# Sequence variants of a minibinder against a molybdopterin synthase sulfur carrier subunit

The target was the molybdopterin synthase sulfur carrier subunit from Alphaproteobacteria, in the form: MITCVYFAWVREGIGCESETIAPPADCTSLADIIHWLKGQSPGHHRVLADPSALRFAINLDHATLESPIREGDELAIFPPITGG

The binder was a 69-residue minibinder, and the starting design was: SVQEAVEAIPKDYLAKAQQAFDAAVELGKNSPELNKLSEEDKDNYLIGVFLDKAKELKKAMLEGIAAVQ

The two are predicted to dock like this:
């Protein structure tokens, strides 16, 4: 189980501020999680279509798509704070 | 009651974390000295402000739960 927290237009586009997800056991990197998460709804697909346009934190530490992610982690997804 | 406090803490944490993000956005708008940085360096600085505040909020929430027990 992983807890996702969403901010700003990521929250608005997905339609919730947080959710708990149960990705497949073979999802071991953040990139794997984002790919799987894109398939969960049209909102997820639109928001996560270009992950390079987004920012991530795992357990409130800034993360990249190559970062490992584990059972019980908290994943924050948010846009660039400066817009760009 | 203890039950009500436990259920409110996750929502209160989420609300305060959303506010911390919005505050970092406003800090960027209201700090012209940050415009001396590249857009990337400014964004990284503001992400740090947001995440540091969120860590403090989560720590305070967890300490509050431990203190009730």
């Amino acid at each position: 189980m992983i807890t996702c927290v969403y901010f700003a237009w990521v929250r608005e586009g997905i339609g919730c501020e947080s959710e708990t997800i149960a990705p497949p056991a073979d999802c071991t990197s953040l990139a794997d999680i984002i790919h799987w998460l894109k398939g969960q709804s049209p909102g997820h697909h639109r928001v996560l279509a270009d992950p390079s346009a987004l920012r991530f934190a795992i357990n409130l530490d800034h993360a990249t798509l190559e970062s490992p992610i584990r059972e019980g982690d908290e994943l924050a997804i948010f846009p660039p704070i400066t817009g760009g | 009651s203890v039950q009500e406090a436990v259920e409110a803490i996750p929502k209160d944490y989420l609300a305060k974390a959303q506010q911390a993000f919005d505050a970092a956005v406003e800090l960027g708008k209201n700090s012209p000295e940050l415009n001396k940085l590249s857009e990337e360096d400014k964004d990284n600085y503001l992400i740090g402000v947001f995440l540091d505040k969120a860590k403090e909020l989560k720590k305070a929430m967890l300490e509050g739960i431990a203190a009730v027990q």

The target belongs to a family of small proteins whose C-terminal glycine pair carries sulfur for molybdenum cofactor synthesis. Structures and effects on binding alike were predicted by a computer model, and none was measured.

In the starting model, helices 1 and 3 of the binder covered a site made of target strands and the loops beside them. At its centre, binder residues F21, L46, I47 and F50 packed against a greasy patch that included target residues F7, F78 and I81. Binder L51 sat on target A57, L60 and H62. Polar contacts surrounded this core: binder Y13 and K58 reached target E74, K55 paired with D61, D43 with R55, and Q18 bonded to R11 and to the backbone of Y6. Each variant below was built on the running best, which at the outset was the starting design.

1. The first variant carried one mutation, L to R at position 51, and it ranked far worse than the starting design. L51, on helix 3, had packed on target A57, L60 and H62. R51 kept only a hydrogen bond to the backbone of L60, and the whole pose shifted, with L14 and A17 on helix 1 losing packing as well. The likely reason is that a charged side chain was a poor substitute for a greasy one in this pocket. The starting design remained the running best.

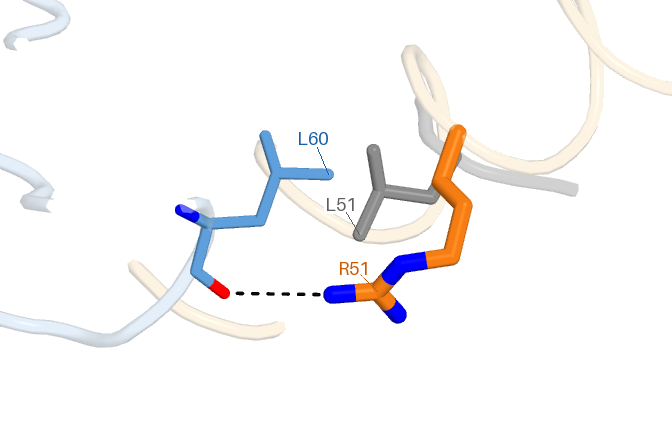
Close-up of the mutation L to R at position 51, with the old side chain in gray, the new one in orange and target residue L60 in blue. Throughout, dashed lines are the polar contacts of just the one model drawn; the text follows the consensus of the predictions, so the two can differ.

2. This variant combined A to S at position 17, K to F at position 42 and D to L at position 43. It scored far below the starting design. D43 had formed a salt bridge with target R55 and hydrogen bonds to the backbone of I81 and T82; L43 could only pack on R55 and I81. F42 moved from T82 to I81, and S17 all but lost touch with F7. Losing the charge that faced R55 probably hurt, though the three changes were not separated. None was kept.

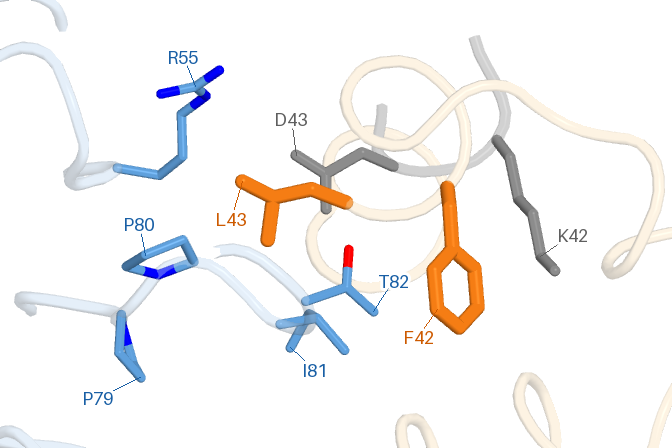
Close-up of the mutations K to F at position 42 and D to L at position 43, with target residues R55, P79, P80, I81 and T82.

3. Here the mutations were A to S at position 17, K to R at position 42 and L to A at position 57. Predicted affinity rose relative to the starting design. S17 still packed on target F7, R42 had little contact with T82 where K42 had packed, and position 57 had no steady target contact before or after. Y13 gained packing on target E74, while D43 lost its hydrogen bond to the backbone of T82. These mixed changes do not explain the gain, nor do they show which mutation brought it. All three were carried forward in the new running best.

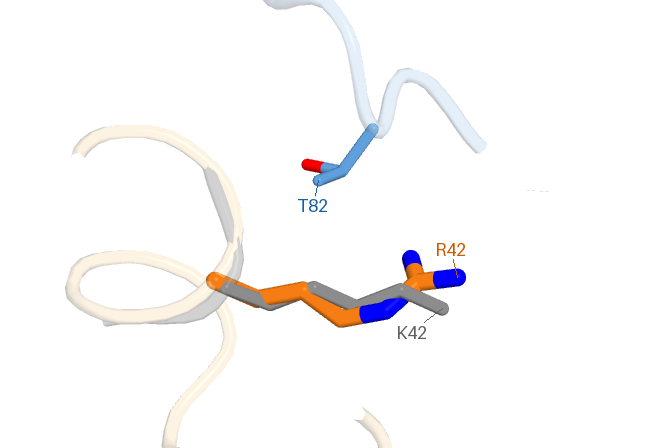
Close-up of the mutation K to R at position 42, with target residue T82.

4. A single mutation, D to N at position 52, left the predicted affinity about level with the running best. Neither side chain had a steady contact with the target, so removing this negative charge from helix 3 took nothing from the modelled interface. D52 was retained.

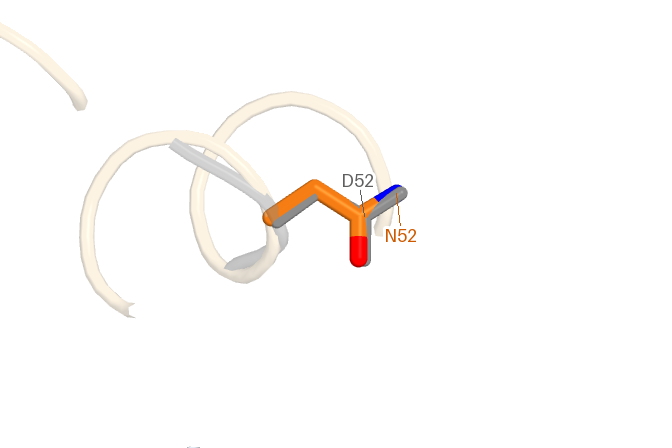
Close-up of the mutation D to N at position 52, where no target residue is close enough to be drawn.

5. With R to V at position 42, L to F at position 46 and I to V at position 47, the variant ranked worse than the running best. V42 packed on target T82, and F46 stayed on I81 as L46 had. The shorter V47 kept F78 and I81 but gave up R55 and H62, which I47 had also covered. New hydrogen bonds from D43 and N44 did not make up the difference. Lost coverage at position 47 may have contributed, but the mutations were tested only together. The running best was unchanged.

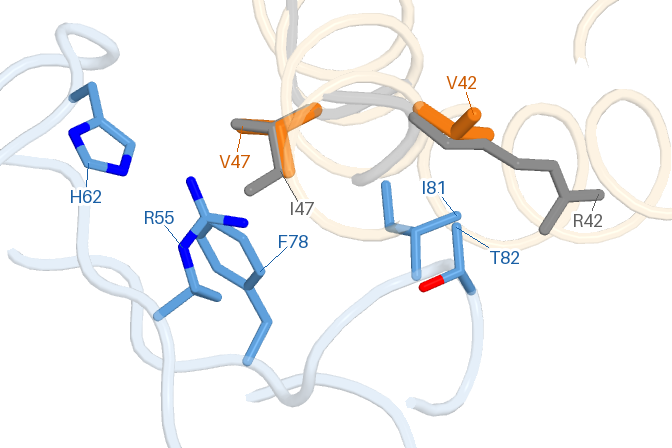
Close-up of the mutations R to V at position 42 and I to V at position 47, with target residues R55, H62, F78, I81 and T82.

6. Two lysines on helix 3 were replaced, K to V at position 55 and K to H at position 58, and the pair was expected to reduce affinity. Both new side chains still packed on target L60. What disappeared were two salt bridges, K55 with D61 and K58 with E74. The loss of positive charge opposite two acidic target residues is the probable cause, although the share of each position is unknown. Both lysines stayed in the running best.

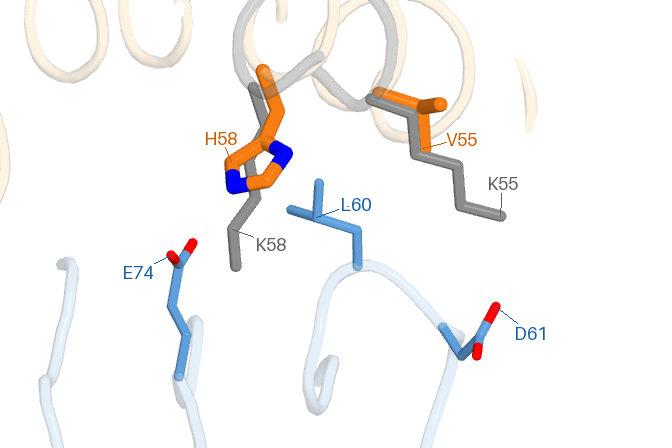
Close-up of the mutations K to V at position 55 and K to H at position 58, with target residues L60, D61 and E74.

7. Neighbouring residues were changed in this variant, F to L at position 50 and L to Q at position 51. Predicted affinity fell far below that of the running best. F50 had packed on target F7, F78 and I81, whereas L50 held only I81. Q51 kept no more than slight contact with A57, L60, D61 and H62, all of which L51 had packed against. A smaller side chain at one position and a polar one at the other probably weakened the greasy core, in proportions that cannot be told apart. Neither mutation was adopted.

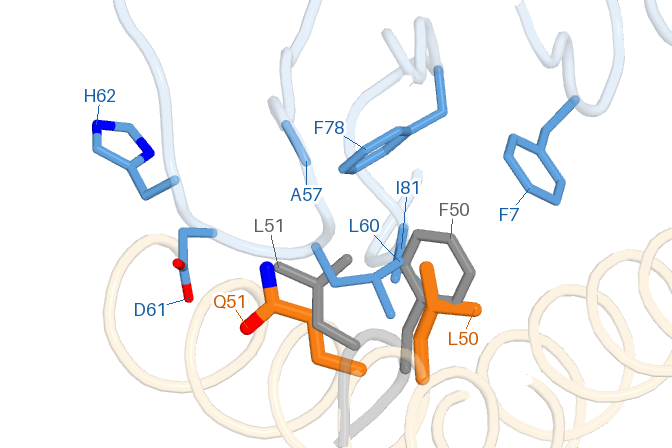
Close-up of the mutations F to L at position 50 and L to Q at position 51, with target residues F7, A57, L60, D61, H62, F78 and I81.

8. L to V at position 14, A to M at position 24 and I to L at position 47 made up the next variant, which scored far below the running best. V14 lost target V5 but kept E17 and S18. M24 stayed on I81, as A24 had. L47 held H62 and F78 but no longer R55 or I81, even though it is the same size as isoleucine. Altered side-chain shape may therefore matter at position 47, but the test was a joint one. The running best stood.

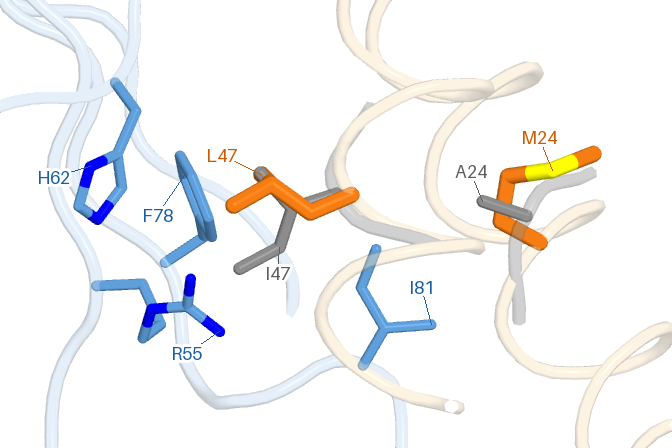
Close-up of the mutations A to M at position 24 and I to L at position 47, with target residues R55, H62, F78 and I81.

9. Y to W at position 13 was paired with A to S at position 54, and the variant ranked far worse than the running best. Y13, on helix 1, had packed on target E74 and hydrogen-bonded to it; W13 packed on L60 instead. S54 remained on L60, just as A54 had. The lost polar contact with E74 is the clearest change, and so the likeliest reason. Y13 and A54 were kept.

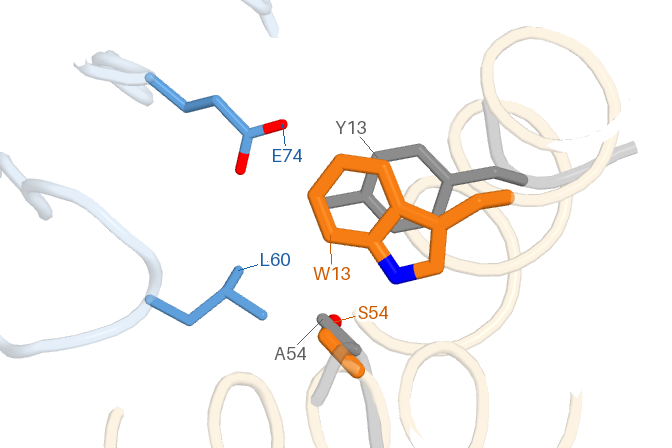
Close-up of the mutations Y to W at position 13 and A to S at position 54, with target residues L60 and E74.

10. The mutations R to K at position 42 and A to L at position 54 together gave no real change in predicted affinity. K42 packed on target T82, which R42 had hardly met, and E39 and D43 gained hydrogen bonds to the same residue. L54 packed on L60, as A54 had. The additional contacts at T82, at the edge of the site, apparently counted for little. The running best kept R42 and A54.

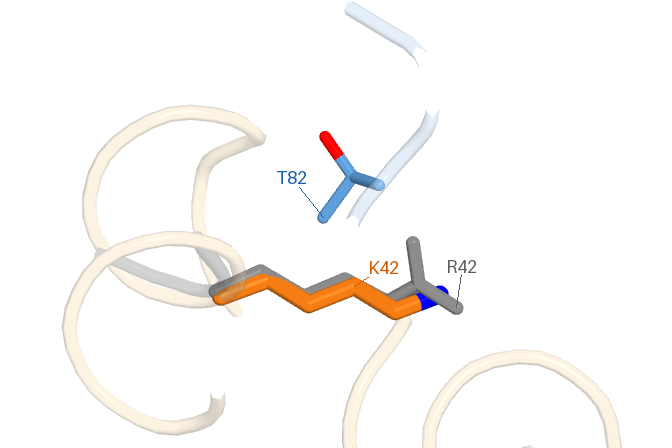
Close-up of the mutation R to K at position 42, with target residue T82.

11. This variant joined V to I at position 6, on helix 1, with G to A at position 64, on helix 3. It scored above the running best. Neither position had a steady target contact before or after, so direct contacts do not account for the result. Alanine generally suits a helix better than glycine does, which may have helped, but the two mutations were not tested apart. Both were carried forward.

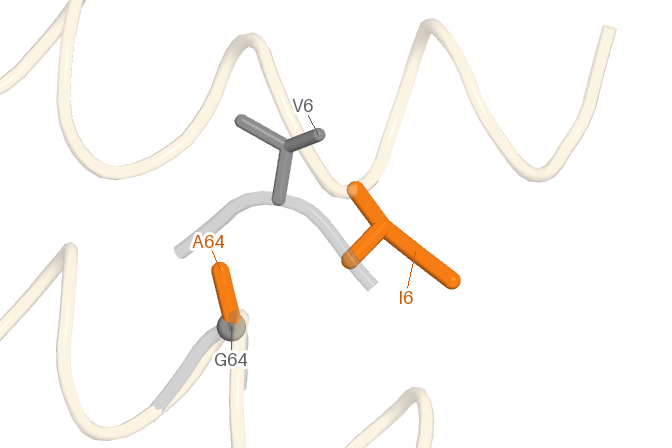
Close-up of the mutations V to I at position 6 and G to A at position 64, where no target residue is close enough to be drawn.

12. Q to L at position 18, F to L at position 21 and I to M at position 47 were expected, as a set, to hurt binding badly. L18 still packed on target F7 but lost the hydrogen bonds to R11 and to the backbone of Y6. L21 kept F7 and I81 and lost A8, F78 and P79. M47 lost I81. Polar contacts and aromatic bulk went together, so no single mutation can be blamed. The running best was unaffected.

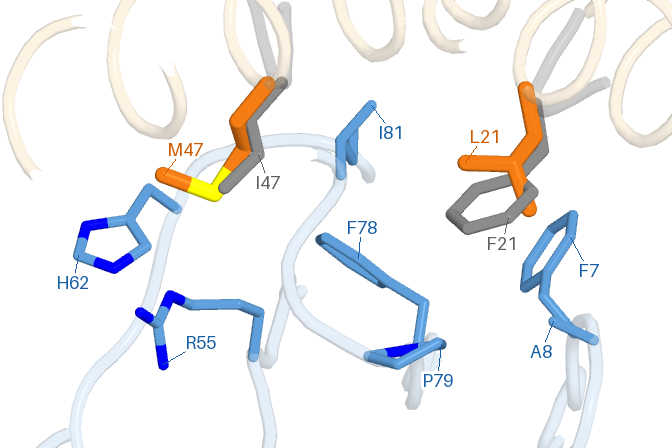
Close-up of the mutations F to L at position 21 and I to M at position 47, with target residues F7, A8, R55, H62, F78, P79 and I81.

13. Another triple variant had Q to W at position 18, V to L at position 25 and I to H at position 47, and its predicted affinity was far lower than the running best's. W18 gained packing on target V5 and E17 and kept its bond to the backbone of Y6, but lost the one to R11. L25 packed on I81 more firmly than V25. H47 bonded to the backbone of P79 and gave up H62. Around them, L14, A24 and F50 each lost a packing contact, which suggests that the new side chains disturbed their neighbours. All three were discarded.

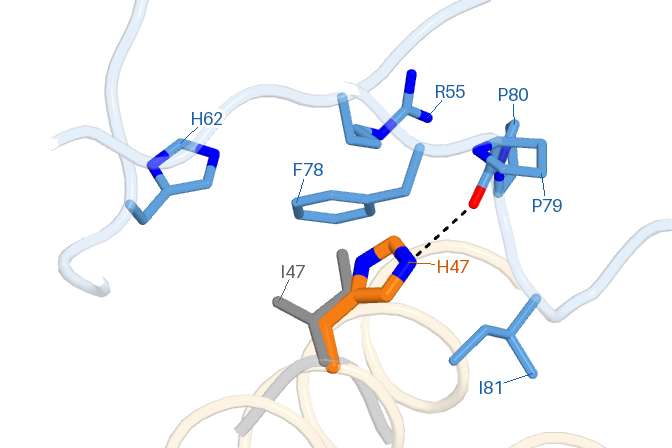
Close-up of the mutation I to H at position 47, with target residues R55, H62, F78, P79, P80 and I81.

14. R to K at position 42 was now tested alone, and the variant ranked level with the running best. K42 packed on target T82, where R42 had made no steady contact, and D43 regained a hydrogen bond to the backbone of T82. As before, contact with this residue seemed to add little. R42 was retained.

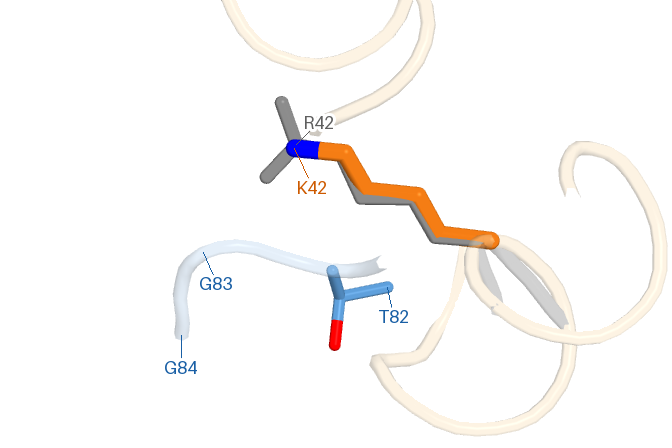
Close-up of the mutation R to K at position 42, with target residues T82, G83 and G84.

15. S to A at position 17, also on its own, had almost no effect on predicted affinity. Both side chains packed on target F7, and both are small, which fits the result. With the preceding variant, this suggests that neither S17 nor R42 alone explains the gain made when they entered together with A57. S17 stayed.

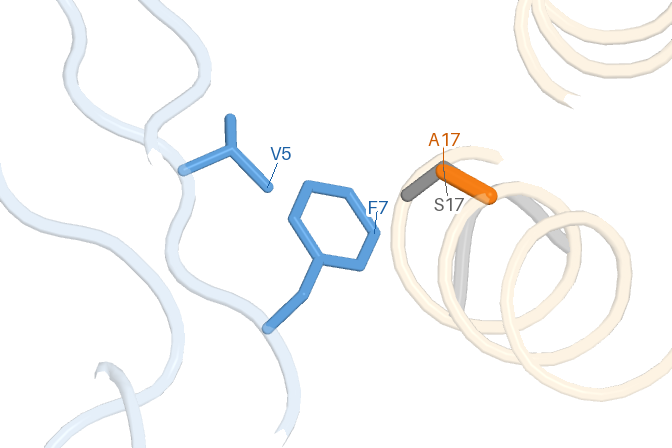
Close-up of the mutation S to A at position 17, with target residues V5 and F7.

16. Q to H at position 18, R to L at position 42 and E to D at position 63 were combined, and the variant ranked worse than the running best. H18 kept target F7 and R11 but lost the hydrogen bond to the backbone of Y6. L42 packed on T82, and position 63 had no steady target contact either way. The missing bond at position 18 is a plausible cause, not an isolated one. None of the mutations was kept.

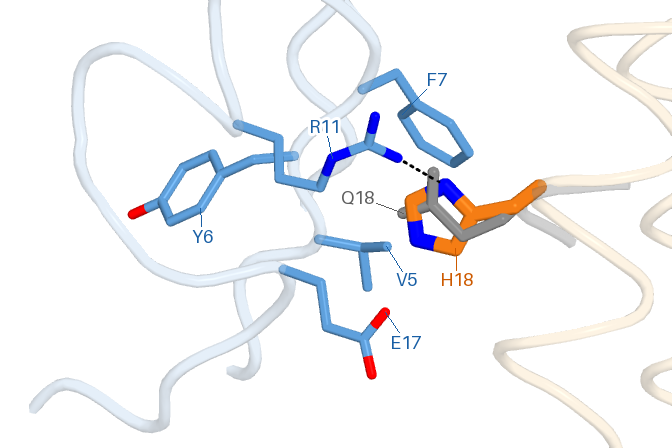
Close-up of the mutation Q to H at position 18, with target residues V5, Y6, F7, R11 and E17.

17. Y to R at position 13 and K to F at position 55 produced a variant far below the running best in predicted affinity. R13 formed a salt bridge with target E74, but K58 lost its own to the same residue. F55 still packed on L60, without the salt bridge to D61 that K55 had made. On balance the pair gave up charge pairing, which probably hurt. Y13 and K55 remained.

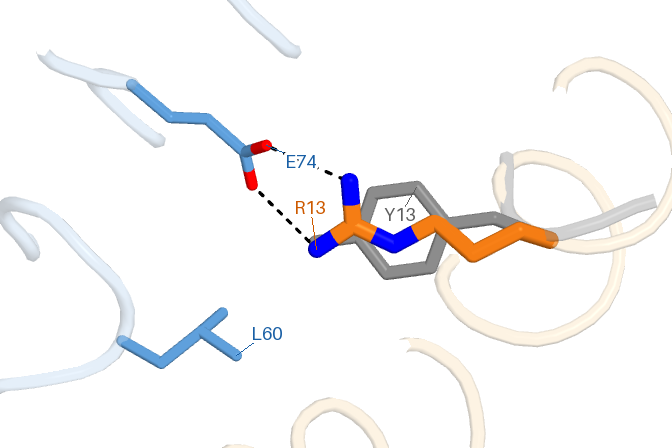
Close-up of the mutation Y to R at position 13, with target residues L60 and E74.

18. The mutation P to K at position 10, on helix 1, was made alone, and the variant was expected to enhance affinity over the running best. Neither side chain had a steady target contact, so the interface offers no direct reason. Proline generally suits the body of a helix poorly and lysine suits it well, so a better-formed helix is one possibility. K10 was carried forward.

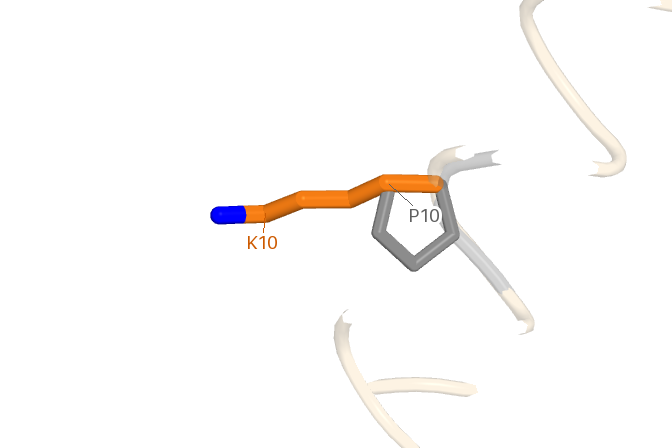
Close-up of the mutation P to K at position 10, where no target residue is close enough to be drawn.

The variant with K10 was the best overall. It also carried I6, S17, R42, A57 and A64, and it ranked far better than the starting design: SVQEAIEAIKKDYLAKSQQAFDAAVELGKNSPELNKLSEEDRDNYLIGVFLDKAKEAKKAMLEAIAAVQ

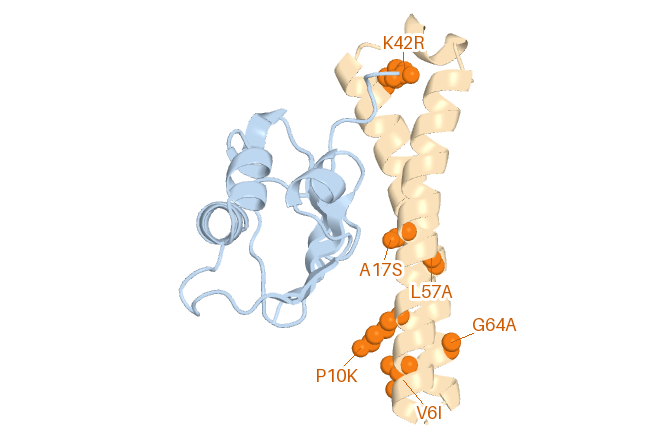
The whole final complex, with the target in pale blue, the binder in pale orange and the side chains that differ from the start as orange spheres.

For this target, the predictions favor a greasy core ringed by matched charges. Position 51 gave the clearest lesson: it calls for a greasy side chain such as leucine against target A57, L60 and H62, since arginine alone was very costly. Phenylalanine at positions 21 and 50 and isoleucine at 47 are favored against F7, F78 and I81; every replacement there accompanied a loss, though always alongside other mutations.

With the same reservation, the predictions favor glutamine at 18, bonded to both R11 and the backbone of Y6, and tyrosine at 13, beside E74. They also favor aspartate at 43 facing R55, and lysines at 55 and 58 facing D61 and E74. Swapping these for greasy side chains, or moving a charge so that two residues compete for E74, is best avoided.

Positions 17 and 42 tolerated the single swaps tried, serine to alanine and arginine to lysine, so extra contact with T82 is a weak goal. Finally, the gains came from variants that left the core contacts largely intact, and two of the three changed only residues without steady target contact. The predictions therefore favor keeping the core and looking to the supporting helices for improvement, although the reason for those gains remains uncertain.